Designing a minibinder against an ABM domain-containing protein

Target, an ABM domain-containing protein from Actinomycetota: MAFVCSATWTAKPGEEDTVRDALSHLSPAARQEPGNLYYQAYQSPEEPAVFRIFEVYTDKDAFTAHVSSEHFDQWGTSQAIPVLAERAHKTYETLDF

Starting binder: ETIWARFRRRKGYTEEEVRALMRPRVAYIFGIENGKFDEEDEEMFENYMKHQLKRLRAEGLLK

This is the structural model for those sequences.
Amino acid sequence: MAFVCSATWTAKPGEEDTVRDALSHLSPAARQEPGNLYYQAYQSPEEPAVFRIFEVYTDKDAFTAHVSSEHFDQWGTSQAIPVLAERAHKTYETLDF
Amino acid sequence: ETIWARFRRRKGYTEEEVRALMRPRVAYIFGIENGKFDEEDEEMFENYMKHQLKRLRAEGLLK
């Protein structure tokens, strides 16, 4: 069983590049975390303000380690989040067939 | 300025001070309105703090 986070970060108008830049730094740093199994940010071509992030971790504790990390503080909390109009996330557990 | 730059600059925060600083940041990160942590939010905050305190101790930044 792995822990899944599906996040949506919707940028304020004109801040799309700010969010994209943050994700360009956050993504490789997240992938270096011992508990990260997958990290993929993607953007809607029709709605460029809408960014989604699909994340997989070994367990819930590994996801908490991600959110509490220095790279999340630098790129997430300090850069992307302040310029979001909306943010949401949902968490899931994998079905290990 | 990141919260980590702040910790490294001052040094010597107590565990209580760190918890007080981090609670509103966790609310901000997850969009928890008016700091209304439900049971799940409190569990997540406690786990978040375990990670932060472990890292701060490893760098010698706690009082």

All structures and binding effects here are computed, not measured.

Does serine in place of the binder's Asn47 damage the interface?

Result. No, predicted binding improves, and this mutant becomes the parent for further swaps. On helix 3, serine keeps asparagine's packing against target Thr64 and adds hydrogen bonds to it and target Asp61, suggesting that a short hydroxyl fits this polar patch. Binder Lys50 also gains a salt bridge to Asp61.

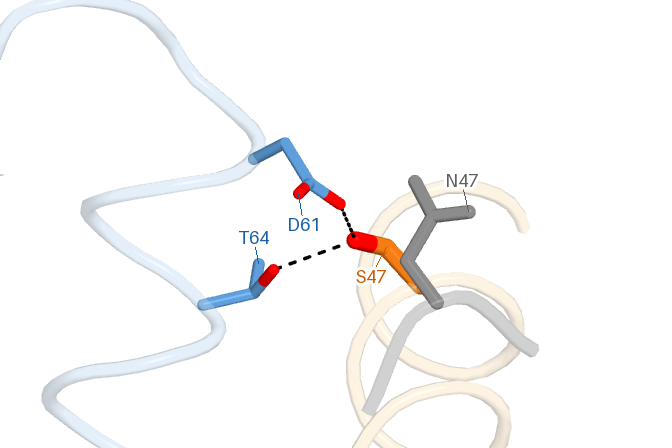
Serine (orange) in place of Asn47 (gray), with target Asp61 and Thr64 (blue). Only one of the repeated predictions is pictured each time, with dashes for its possible hydrogen bonds; the text goes by what most predictions agree on, which may be fewer bonds.

Do lysine in place of Ile29 and methionine in place of Lys50 harm binding?

Result. They do; predicted binding suffers greatly, and no reliable complex emerges. Ile29, on helix 2, had nestled against target Val67, Phe72, Thr77 and Ile81, while Lys50 paired with target Asp61. Charge in that greasy patch is a likely cause, though either swap could contribute.

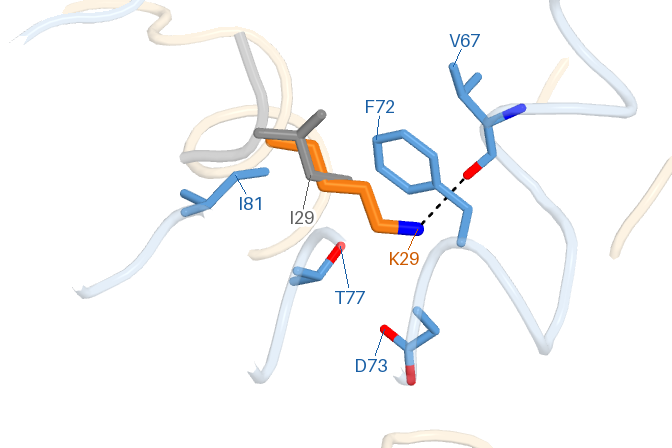
Lysine in place of Ile29, with target Val67, Phe72, Thr77 and Ile81.

Is a mutant with methionine in place of Tyr28 and serine in place of His51 worth making for tighter binding?

Result. No, it is predicted to bind far worse. On helix 2, methionine keeps target Ile81 but loses the ring's contacts with Thr77 and Pro82. On helix 3, serine trades histidine's hydrogen bonding to target Asp61 for a bond to Ser68. Both rings may fill space their replacements cannot.

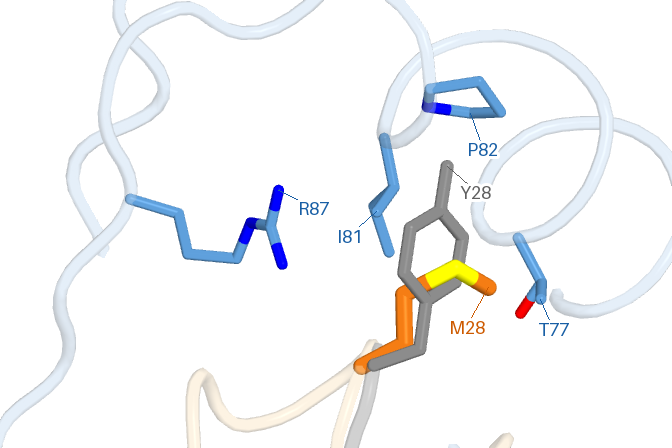
Methionine in place of Tyr28, with target Thr77, Ile81, Pro82 and Arg87.

Does serine in place of Glu1 reduce affinity?

Result. No, it raises predicted affinity and is kept. Either terminal residue only grazes target Ser78, so direct contacts explain little. Binder Arg55 gains hydrogen bonds to target Ala65 and Ser68, and shedding negative charge may suit this acidic region.

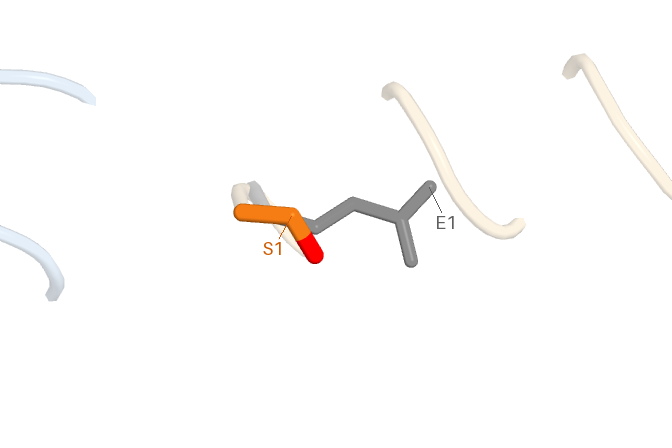
Serine in place of Glu1, with no target residue near enough to draw.

Is the interface damaged by glutamine in place of Tyr28, tyrosine in place of Phe30 and arginine in place of Gln52?

Result. Yes, modelled binding falls sharply. On helix 2, Gln28 loses target Thr77 and Tyr30 loses target Phe63. Arg52, on helix 3, leaves target Ser68 for a salt bridge with Asp73, while binder Arg25 loses its own bridge there. Packing seems to be sacrificed merely to relocate a charge pair.

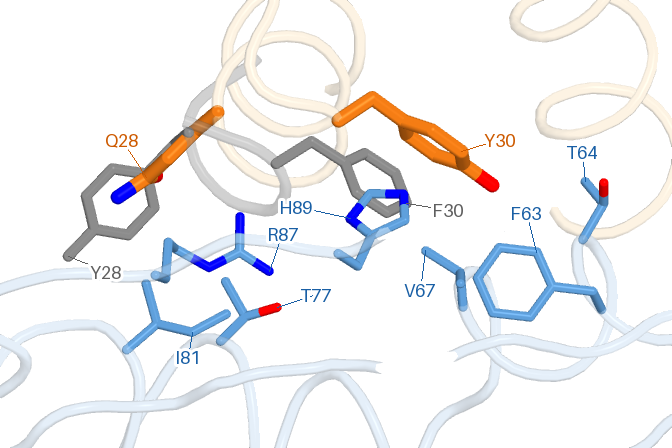
Tyrosine in place of Phe30 and glutamine in place of Tyr28, with target Phe63, Val67, Thr77 and Ile81.

Does aspartate in place of Phe30 hurt binding?

Result. It does, severely, in the prediction, which cannot place the binder with confidence. Phenylalanine lay against target Phe63, Val67 and His89. A short carboxylate probably covers that surface poorly and is costly to remove from water.

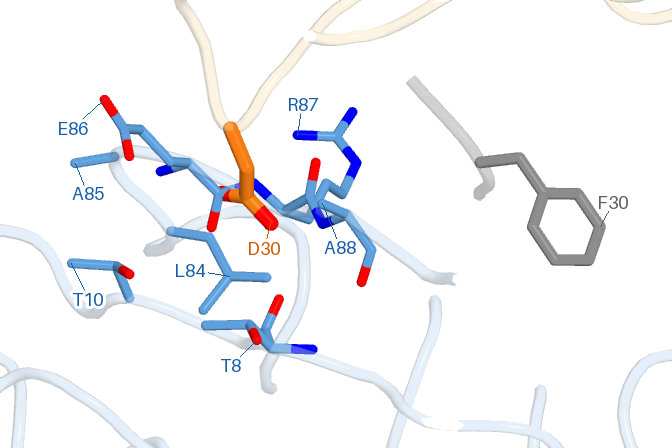
Aspartate in place of Phe30, overlaid on the parent's pose, with target Leu84, Ala85, Glu86 and Arg87.

Is asparagine in place of Ser47 worth synthesizing?

Result. No, this reversal is expected to bind far worse. Asparagine still touches target Thr64, but serine's hydrogen bonds to it and Asp61 vanish, as do those of binder Arg55. This supports the value of the hydroxyl.

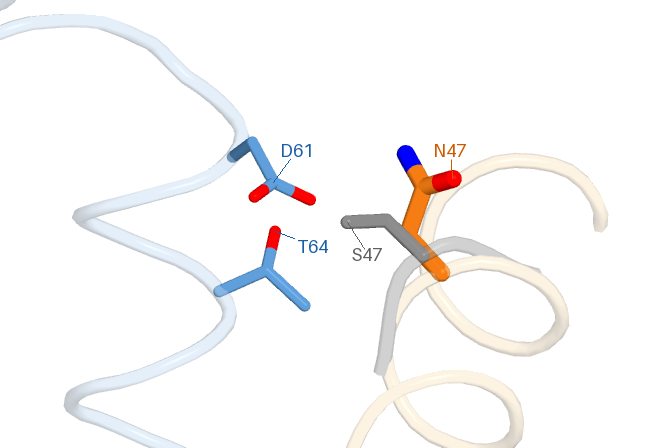
Asparagine in place of Ser47, with target Asp61 and Thr64.

Do arginine in place of Tyr28, tyrosine in place of Phe30 and aspartate in place of His51 lower affinity?

Result. Yes, computed affinity drops steeply. Arg28 keeps only the backbone hydrogen bond to target Arg87, and Tyr30 again loses target Phe63. Asp51 bonds to target Ser68 instead of Asp61, which may repel it, and binder Ser47 loses its hydrogen bonds. No single swap can be blamed.

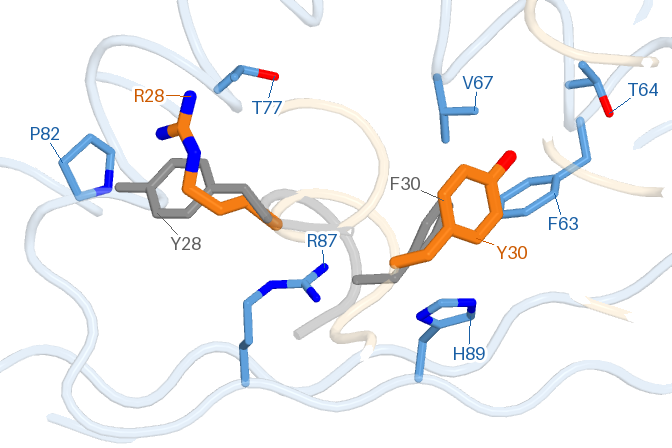
Tyrosine in place of Phe30 and arginine in place of Tyr28, with target Phe63, Val67, Thr77 and Arg87.

Would arginine in place of Ile29 damage the interface?

Result. Yes, predicted binding suffers badly, leaving no dependable bound arrangement. This lone swap suggests that isoleucine's hydrophobic seat among target Val67, Phe72 and Ile81 cannot accommodate a long, charged side chain.

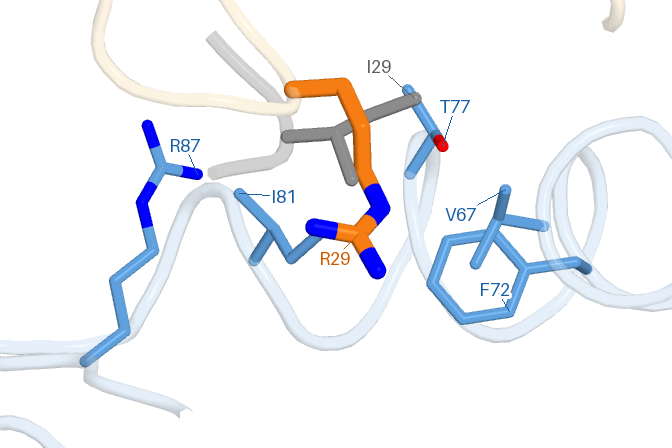
Arginine in place of Ile29, with target Val67, Phe72, Ile81 and Arg87.

Is binding harmed by arginine in place of Ile29 with tyrosine in place of both Ser47 and Gln52?

Result. It is; modelled binding is far worse and the binder's placement uncertain. Arg29 was damaging enough alone, so the effect of replacing the polar contacts to target Asp61, Thr64 and Ser68 remains unknown.

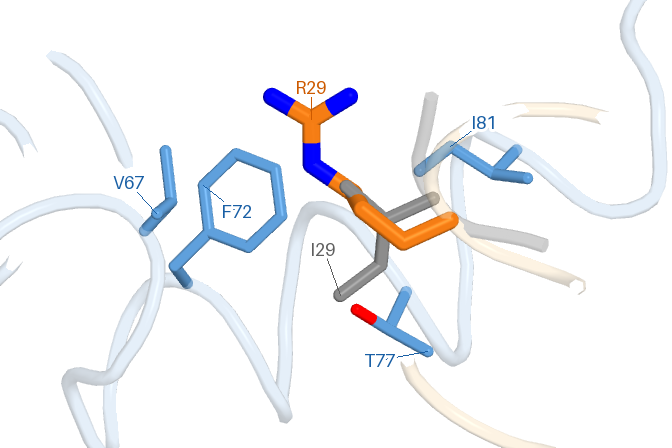
Arginine in place of Ile29, with target Val67, Phe72, Thr77 and Ile81.

Is a mutant with methionine in place of Trp4, alanine in place of Val18 and aspartate in place of Asn34 worth making?

Result. Yes, it is predicted to bind better, and all three swaps carry forward. On helix 1, methionine keeps tryptophan's packing against target Glu70 but gives up Asp73. Binder positions 18 (helix 2) and 34 (a loop) have no lasting target contact before or after, and binder Arg55 loses hydrogen bonds. The contacts do not explain the gain.

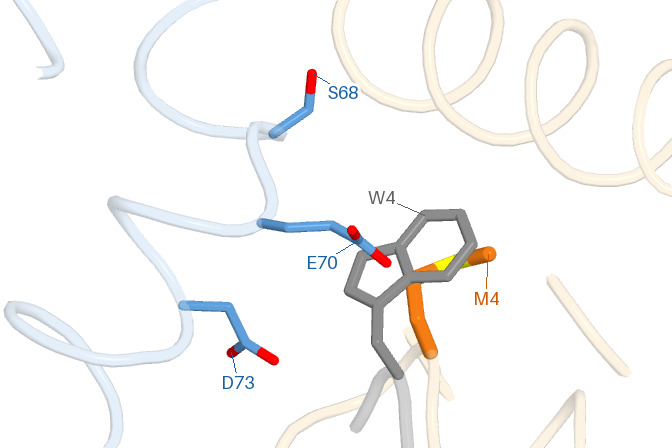
Methionine in place of Trp4, with target Ser68, Glu70 and Asp73.

Do aspartate in place of Thr2, lysine in place of Met4 and asparagine in place of Arg25 reduce affinity?

Result. Yes, predicted affinity is much lower. Thr2, in the opening loop, rested against target Asp73 and Gln74; aspartate brings like charge beside Asp73, which also loses its salt bridge from Arg25 on binder helix 2. Lys4 pairs with target Glu70, but binder Arg8 stops doing so. Poorer charge matching is a plausible cause.

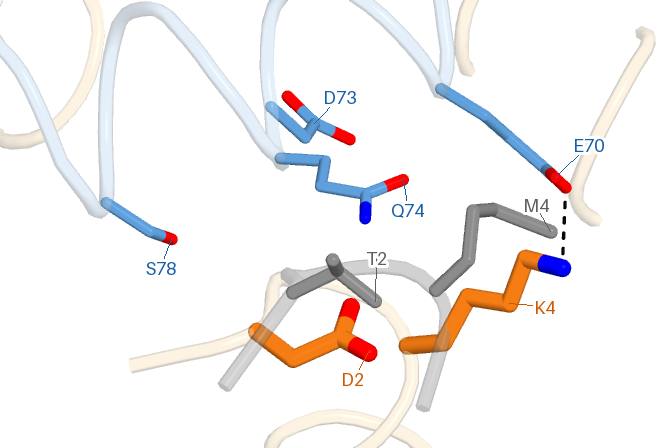
Aspartate in place of Thr2 and lysine in place of Met4, with target Glu70, Asp73 and Gln74.

Does histidine in place of Lys50 damage the interface?

Result. No, predicted binding roughly holds, and the parent stays. The salt bridge to target Asp61 disappears without replacement, so it appears dispensable, perhaps because binder Ser47 and His51 already engage that residue.

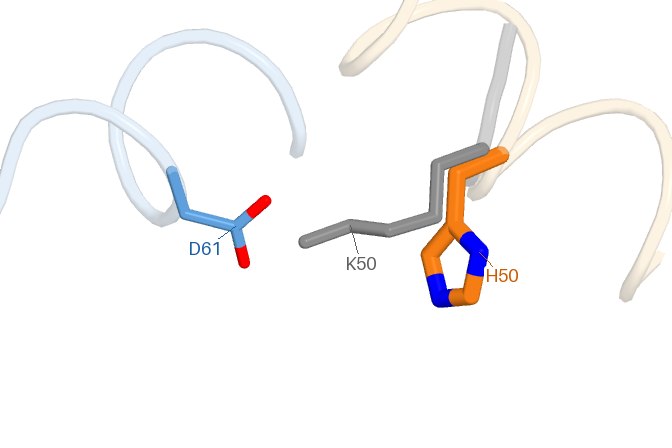
Histidine in place of Lys50, with target Asp61.

Does histidine in place of Phe30 impair binding?

Result. It does; computed binding weakens. Histidine retains target His89 but loses Phe63 and Val67, suggesting that a smaller, more polar ring covers too little of this patch.

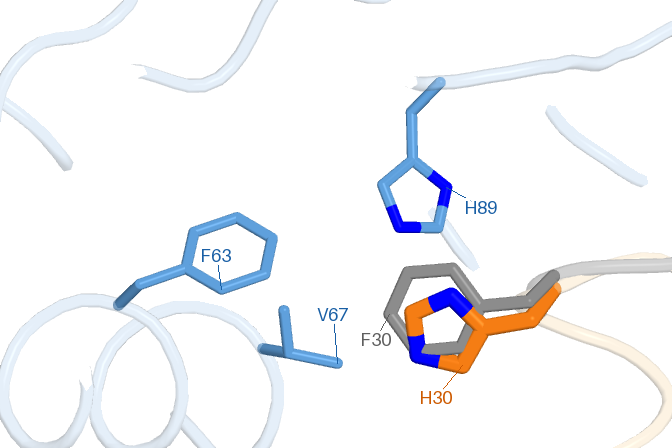
Histidine in place of Phe30, with target Phe63, Val67 and His89.

Is a mutant with tryptophan in place of Tyr13 and phenylalanine in place of Tyr28 worth synthesizing?

Result. Yes, tighter binding is predicted, and both swaps are kept. Neither residue at loop position 13 contacts the target consistently. Phe28 preserves the packing against target Thr77, Ile81 and Pro82 and the backbone bond to Arg87. Losing the hydroxyl may suit this largely nonpolar surface, but the unchanged contacts cannot show which swap helps.

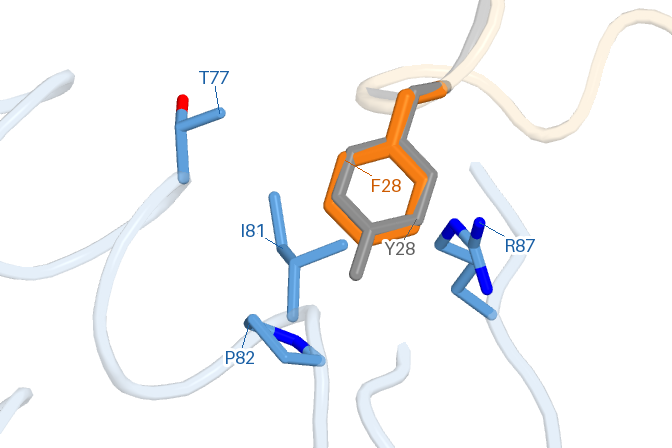
Phenylalanine in place of Tyr28, with target Thr77, Ile81, Pro82 and Arg87.

Do glutamate in place of Thr2 and tyrosine in place of Phe30 reduce affinity?

Result. Yes, modelled affinity falls greatly. Glu2 leaves target Asp73 and Gln74 and only brushes Ser78, while binder Ile3 also loses its hold on Asp73. Tyr30 once more loses target Phe63. Charge repulsion and the added hydroxyl may both contribute.

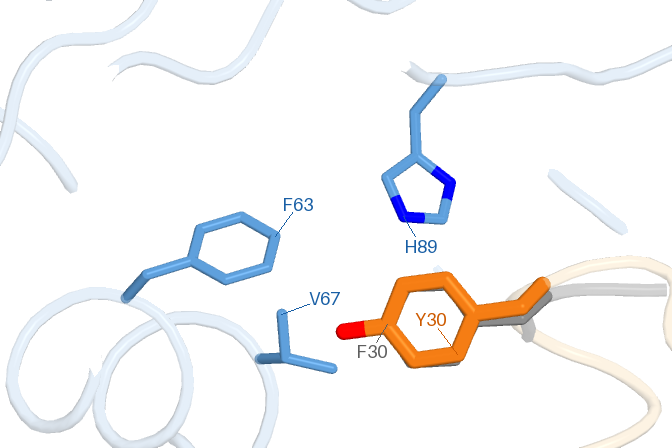
Tyrosine in place of Phe30, with target Phe63, Val67 and His89.

The best design carries Ser1, Met4, Trp13, Ala18, Phe28, Asp34 and Ser47. It has a confidently modelled interface and is predicted to bind far better than the start.

Final binder: STIMARFRRRKGWTEEEARALMRPRVAFIFGIEDGKFDEEDEEMFESYMKHQLKRLRAEGLLK

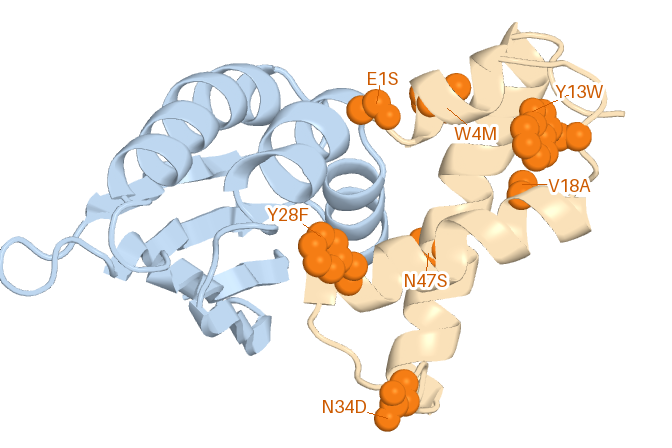
The final complex, with the target pale blue, the binder pale orange and side chains changed from the start as orange spheres.

The predictions favor a hydrophobic core on binder helix 2: phenylalanine at 28 against target Thr77, Ile81 and Pro82, isoleucine at 29 against Val67, Phe72 and Ile81, and phenylalanine at 30 against Phe63, Val67 and His89. Around it they favor polar partners, most clearly binder Ser47 for target Asp61 and Thr64. Combined swaps also suggest keeping binder His51 by target Asp61, and binder Thr2 and Arg25 by target Asp73, whereas the binder's Lys50 salt bridge looks optional.

They disfavor arginine at binder position 29, aspartate or histidine at 30 and asparagine at 47. Lysine at 29, tyrosine at 30, nonaromatic residues at 28 and acids at 2 also look best avoided, though each appears only alongside other swaps.